A tyrosine flanked by acidic side chains stands at the centre of this site on a Fido domain-containing protein from Chloroflexota. Every structure and outcome here is computed, so each verdict comes from a model and not from an assay.

Target sequence: MEDPGKEIVYPTIEQICEVNRRMIEEFGGLFIPPNNLLNLDALEYVLDAIQFSLYRITIYPTLKEKAAALAHHIISRHVFNDGNKRTATHIAWEFLRANGIGVFLDESIVELTVAVAKKEATQEDLLQWLHQHQTS

Starting minibinder, 76 residues: EFREAIREIARELIANSSSSSGLEERIDEALEAAKDAKNEEEFLEQFLKYFVENSGGEGSREILKELYERFKRLLQ

That tyrosine is the target's Tyr45, which shares a helix with Glu44 and Asp48. The following target loop presents Phe52, Leu54, Ile57, Ile59 and Tyr60. The binder's third helix lies along the later part of this loop, while its fourth runs from Tyr45 to Leu54.

The first mutant combines Leu48Ile and Arg61Lys, and is predicted to impair binding severely. In the starting design, Leu48 on helix 3 rests against the target's Ile59, and Arg61 on helix 4 lies against the target's Tyr45 while forming salt bridges with Glu44 and Asp48. The mutant cannot be placed reliably, so its contacts are unknown. Both changes keep the chemical class, which suggests that shape matters at one position or both.

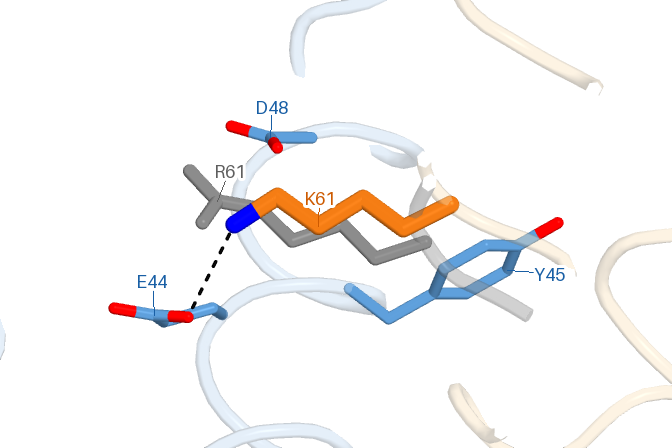
Arg61Lys beside target Glu44, Tyr45 and Asp48, with the old side chain gray, the new one orange and target residues blue. Throughout, dashed lines are the polar contacts of just the one model drawn; the text counts only contacts that most of the models share.

Glu41Leu with Leu44Glu also brings a large predicted loss of binding. Both original helix 3 residues touch the target's Ile57, and the mutant has no dependable pose. Moving a carboxylate into a leucine's place may spoil a hydrophobic contact, though neither change is tested alone.

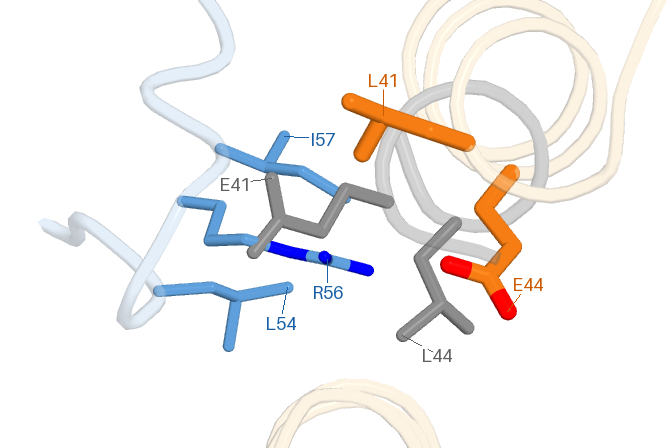
Glu41Leu and Leu44Glu with target Leu54, Arg56 and Ile57.

Ser55Tyr and Leu75Trp together are predicted to impair binding. Ser55, in the loop between helices 3 and 4, hydrogen-bonds to the target's Tyr45 and has a backbone hydrogen bond with its Arg77. Leu75, at the end of helix 4, meets target Leu54. Both replacements add bulk, but their placement is too uncertain to show a cause.

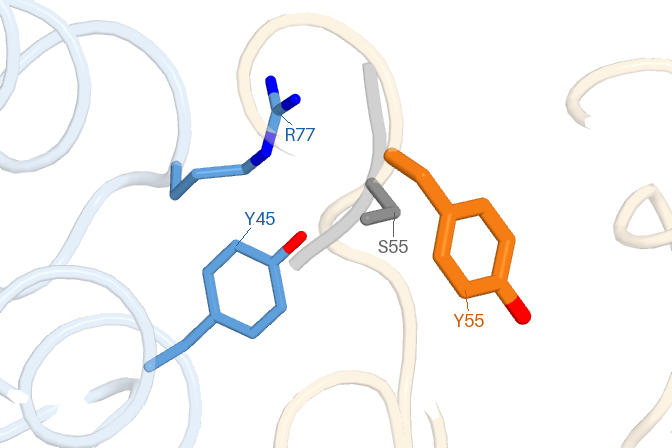
Ser55Tyr near target Tyr45 and Arg77.

With Leu64Ile and Tyr68Phe, both on helix 4, predicted binding weakens. Leu64 sits among the target's Tyr45, Ala49 and Phe52, while Tyr68 covers target Phe52 to Leu54 and hydrogen-bonds to the Ser53 backbone. No trustworthy complex emerges. Branching near the backbone at 64, or a wholly nonpolar side chain at 68, could be responsible.

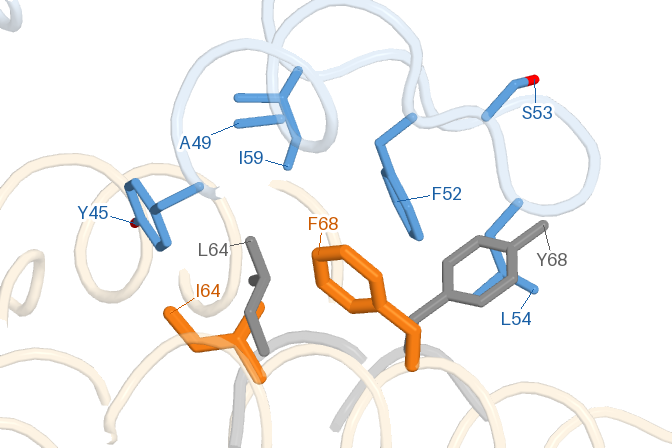
Tyr68Phe and Leu64Ile facing target Tyr45, Ala49, Phe52, Ser53 and Leu54.

Arg61His plus Leu75Asn is expected to impair binding. Histidine is mostly uncharged, a doubtful substitute in the salt bridges to target Glu44 and Asp48, and asparagine is polar where leucine meets target Leu54. This is chemical inference only, as the binder's position is unresolved.

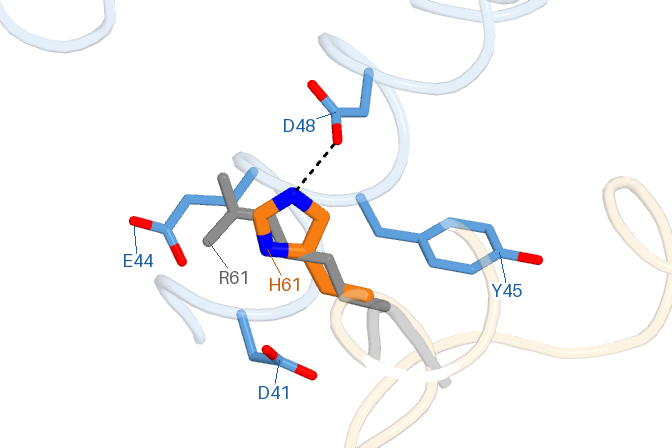
Arg61His with target Asp41, Glu44, Tyr45 and Asp48.

Arg61Gln alone sharply impairs predicted binding. The model finds no convincing arrangement, but here the loss belongs to a single change. Glutamine apparently cannot replace what arginine offers the target's Glu44, Tyr45 and Asp48.

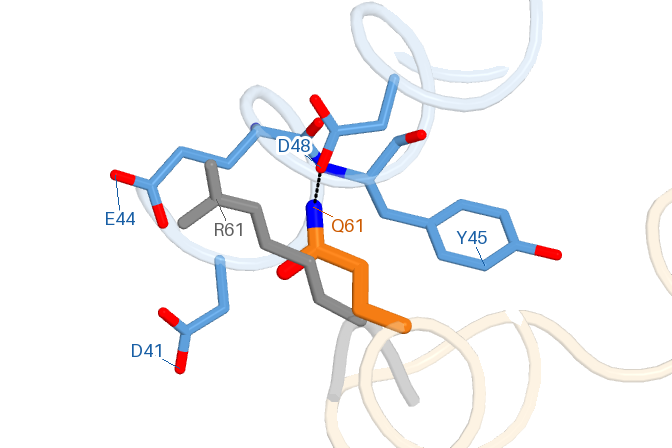
Arg61Gln beside target Asp41, Glu44, Tyr45 and Asp48.

The next mutant, Phe51Leu with Glu53Gln, is predicted to bind less well than the start. On helix 3, Phe51 only grazes the target's Tyr45, and Glu53 leans on its Gln123. These modest contacts do not explain the result, and the new ones cannot be read with confidence.

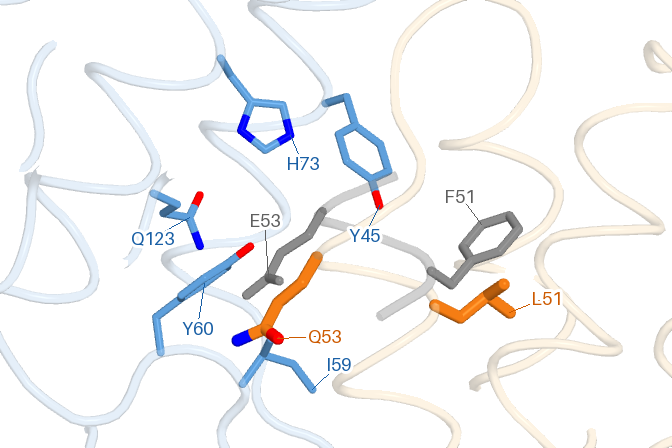
Glu53Gln and Phe51Leu with target Tyr45, Tyr60, His73 and Gln123.

Pairing Glu45Ser with Arg61Ala impairs modelled binding. The binder's Glu45, on helix 3, touches target Ile57, and alanine at 61 can offer the target's acids neither a charge nor a side-chain hydrogen bond. The docking is uncertain, and this mutant alone cannot separate the two effects.

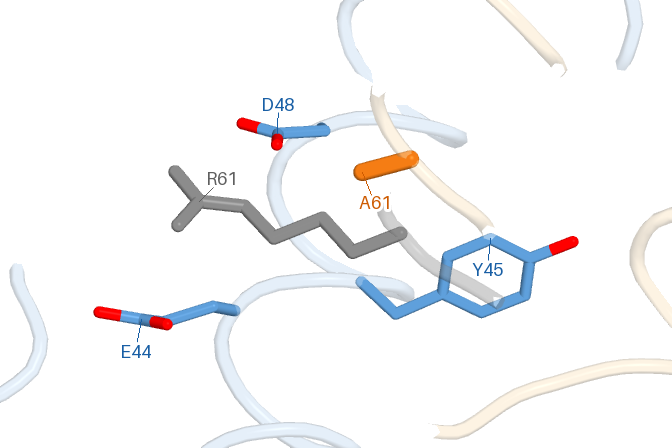
Arg61Ala opposite target Glu44, Tyr45 and Asp48.

Glu45Ser by itself is predicted to improve binding greatly, and becomes the running best. Serine trades the contact with target Ile57 for a hydrogen bond to the Thr58 backbone. Binder Leu48 now reaches target Phe52 and binder Glu53 hydrogen-bonds to target Tyr60, while binder Val52 leaves target Ile59, Tyr60 and His73. The shorter side chain probably lets helix 3 settle differently against the loop. This also points to Arg61Ala as the liability in the previous pair.

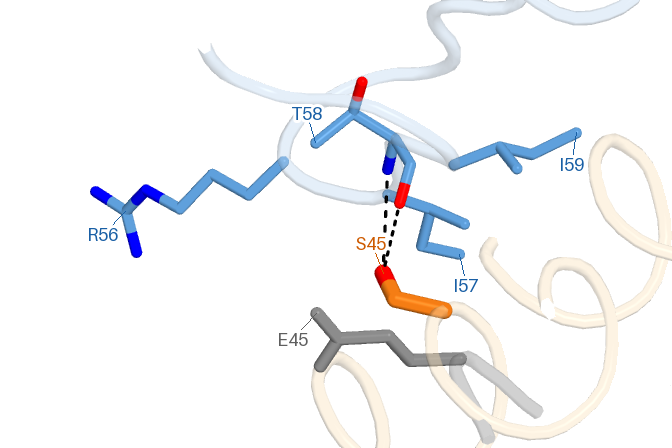
Glu45Ser along target Arg56, Ile57, Thr58 and Ile59.

Adding Arg61Ser and Lys65Arg to this running best causes a steep fall in predicted binding. Ser61 still touches target Tyr45 and hydrogen-bonds to its backbone, but the salt bridges from 61 are gone. One turn along helix 4, Arg65 pairs with target Asp48, which Lys65 only brushes in the running best. The new salt bridge does not appear to compensate.

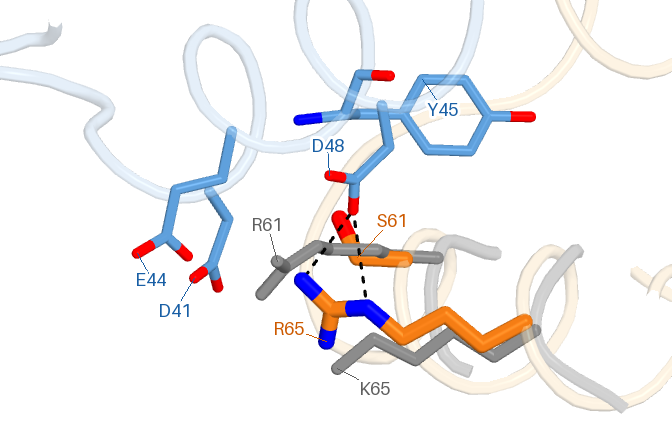
Arg61Ser and Lys65Arg with target Asp41, Glu44, Tyr45 and Asp48.

Val52Ala with Arg61Lys is predicted to impair binding heavily. Val52, on helix 3, now nestles against the target's Tyr45 and Ala49, and alanine would fill less of that space. There is no reliable structure to check. Lysine at 61 has appeared in two large losses, hinting that charge alone does not reproduce arginine's fit, although each time it has a companion.

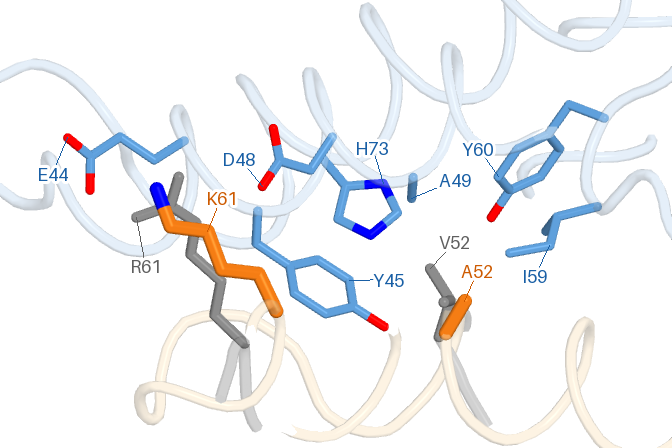
Arg61Lys and Val52Ala near target Glu44, Tyr45, Asp48 and Ala49.

Ser55Tyr and Tyr68Lys together improve predicted binding, and both are carried forward. Tyr55 has a backbone hydrogen bond with target Tyr45 but lacks serine's link to Arg77. Lys68 keeps tyrosine's contacts with target Phe52 and Leu54 and restores the starting design's hydrogen bond to the Ser53 backbone. Binder Leu75 slips off target Leu54. Lysine's long, flexible stem and polar tip plausibly suit this loop, though its share is not isolated.

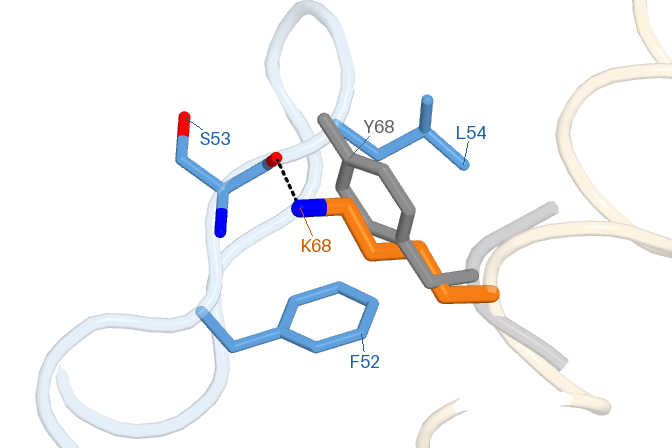
Tyr68Lys against target Phe52, Ser53 and Leu54.

For Lys49Ala with Glu53Leu, the prediction is much weaker binding. On helix 3, Lys49 lies across the target's Ile59 and Tyr60, and Glu53 hydrogen-bonds to target Tyr60 and Gln123. The mutant's placement is unclear, but alanine would give up packing surface and leucine's side chain cannot make those bonds.

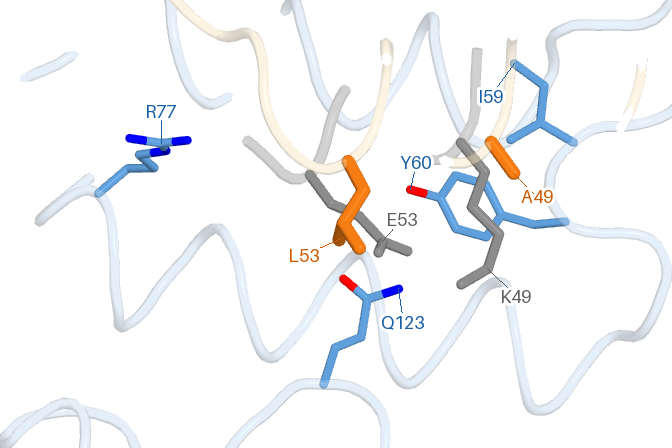
Glu53Leu and Lys49Ala with target Ile59, Tyr60, Arg77 and Gln123.

Leu13Val with Tyr55Ser is predicted to improve binding, giving a new running best. Position 13, on helix 1, has no persistent target contact before or after. Ser55 recovers its hydrogen bond to target Tyr45 and its backbone link to Arg77, while binder Leu64 loses target Ala49. The serine is the likelier cause, which would suggest that Lys68 drives the earlier gain, but an indirect effect of Val13 remains possible.

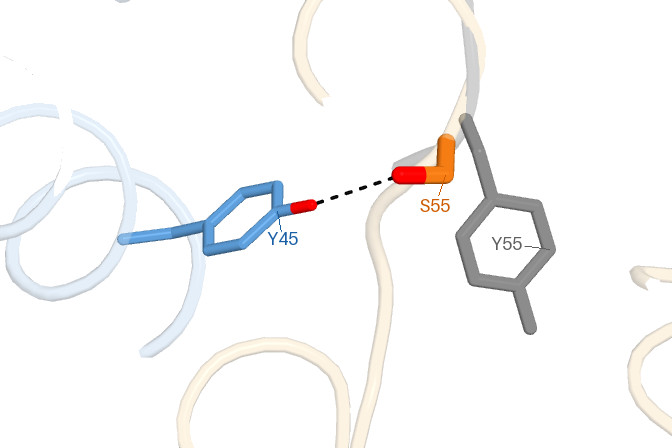
Tyr55Ser next to target Tyr45.

Arg61Ser and Lys68Phe strongly impair computed binding. Position 61 exchanges its salt bridges for a backbone hydrogen bond with target Asp41. Phe68 keeps target Phe52 but turns from Ser53 and Leu54 toward Asp48 and Ile59. Helix 4 gains some packing elsewhere, yet binder Glu53 and Ser55 lose their backbone links to target Arg77. The added packing seems a poor trade for the polar contacts.

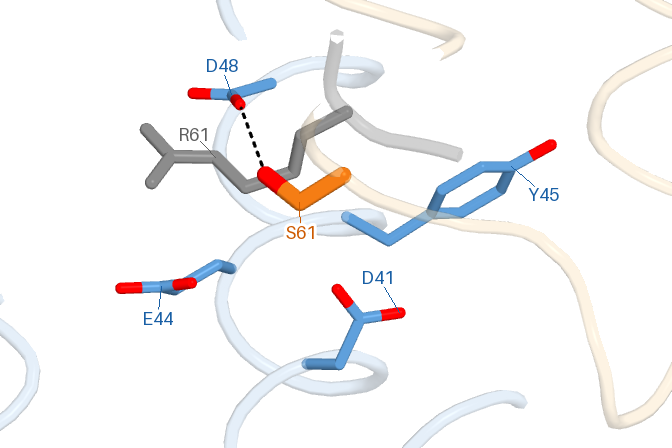
Arg61Ser with target Asp41, Glu44, Tyr45 and Asp48.

Glu1Asp with Arg61Ser leaves predicted binding about level, and the running best stands. Neither residue at the binder's N-terminus holds a target contact. In place of the salt bridges, Ser61 hydrogen-bonds to target Asp48 and the Glu44 backbone. Binder Leu64 regains target Ala49, and backbone links to target Arg77 disappear. Neither those links nor Arg61 therefore seem indispensable, which casts suspicion on Phe68 in the previous mutant.

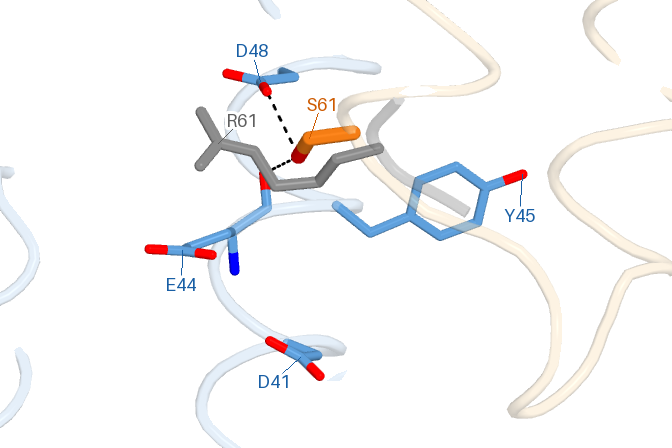
Arg61Ser among target Asp41, Glu44, Tyr45 and Asp48.

Gly59Ala plus Lys68Phe is predicted to impair binding severely. Ala59, in the binder's loop, touches target Tyr45, where glycine has no lasting contact. Phe68 again leaves target Ser53 and Leu54 for Asp48 and Ile59, and backbone bonding to target Arg77 shifts from binder Val52, Glu53 and Ser55 to Gly56. A ring without a polar tip may be a poor match for the exposed backbone of the target loop.

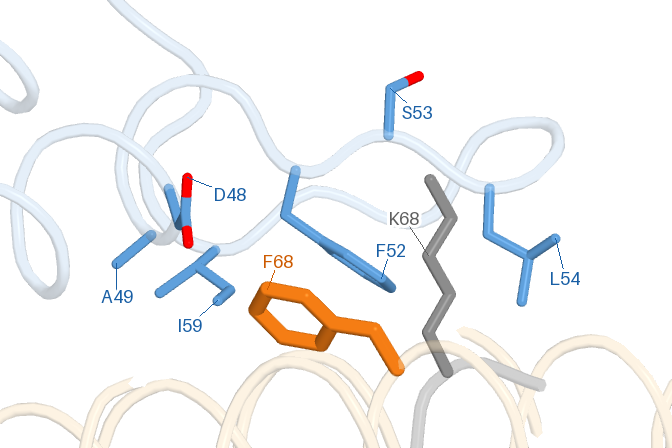
Lys68Phe with target Asp48, Phe52, Ser53, Leu54 and Ile59.

Combining Lys65Arg with Lys68Phe also lowers predicted binding by a wide margin. Lys65 has no stable partner in the running best, and Arg65 scarcely reaches target Asp48. Of lysine's target contacts, Phe68 retains only Phe52, which binder Leu48 no longer touches. Every mutant with Phe68 fares worse, implicating it, although it never appears alone.

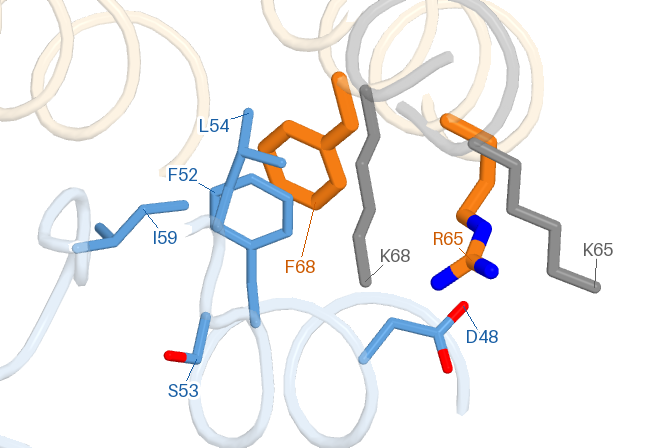
Lys68Phe and Lys65Arg near target Asp48, Phe52, Ser53 and Leu54.

The best design overall carries Leu13Val, Glu45Ser and Tyr68Lys, with position 55 back at serine. It is predicted to bind far better than the start, and its interface is modelled with confidence.

Final sequence: EFREAIREIAREVIANSSSSSGLEERIDEALEAAKDAKNEEEFLSQFLKYFVENSGGEGSREILKELKERFKRLLQ

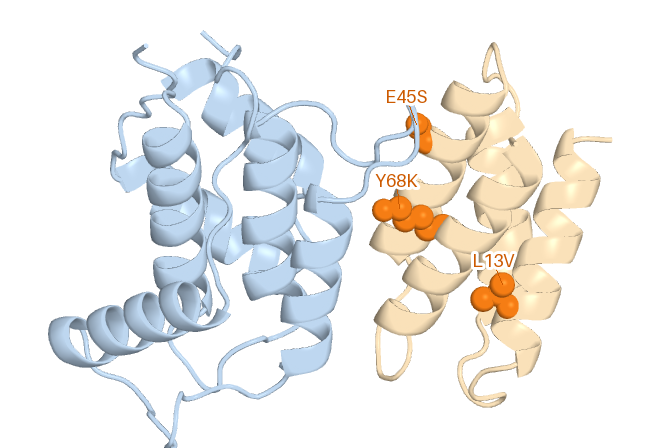
The final complex, with the target pale blue, the binder pale orange and the side chains from Leu13Val, Glu45Ser and Tyr68Lys as orange spheres.

The predictions favor a binder that covers the target's hydrophobic loop while hydrogen-bonding to its backbone. The clearest preference is for a small polar serine at binder position 45, facing target Thr58. At 68, the evidence leans toward lysine, whose stem covers target Phe52 and Leu54 while it bonds to Ser53. Binder Leu44, Leu48, Val52 and Leu64, with the stem of Lys49, supply nonpolar packing from target Tyr45 to Tyr60. Binder Glu53 provides hydrogen bonds to target Tyr60 and Gln123, and Ser55 to target Tyr45. Support for all of these except Ser45 comes from paired changes.

Arginine is the safest choice at binder position 61, opposite target Glu44 and Asp48, with serine tolerated only in a mutant where it hydrogen-bonds to those same residues. The predictions argue against glutamine at 61 and, less directly, against lysine, histidine or alanine there, phenylalanine at 68, and changes that shrink the packing side chains or put an acid among them.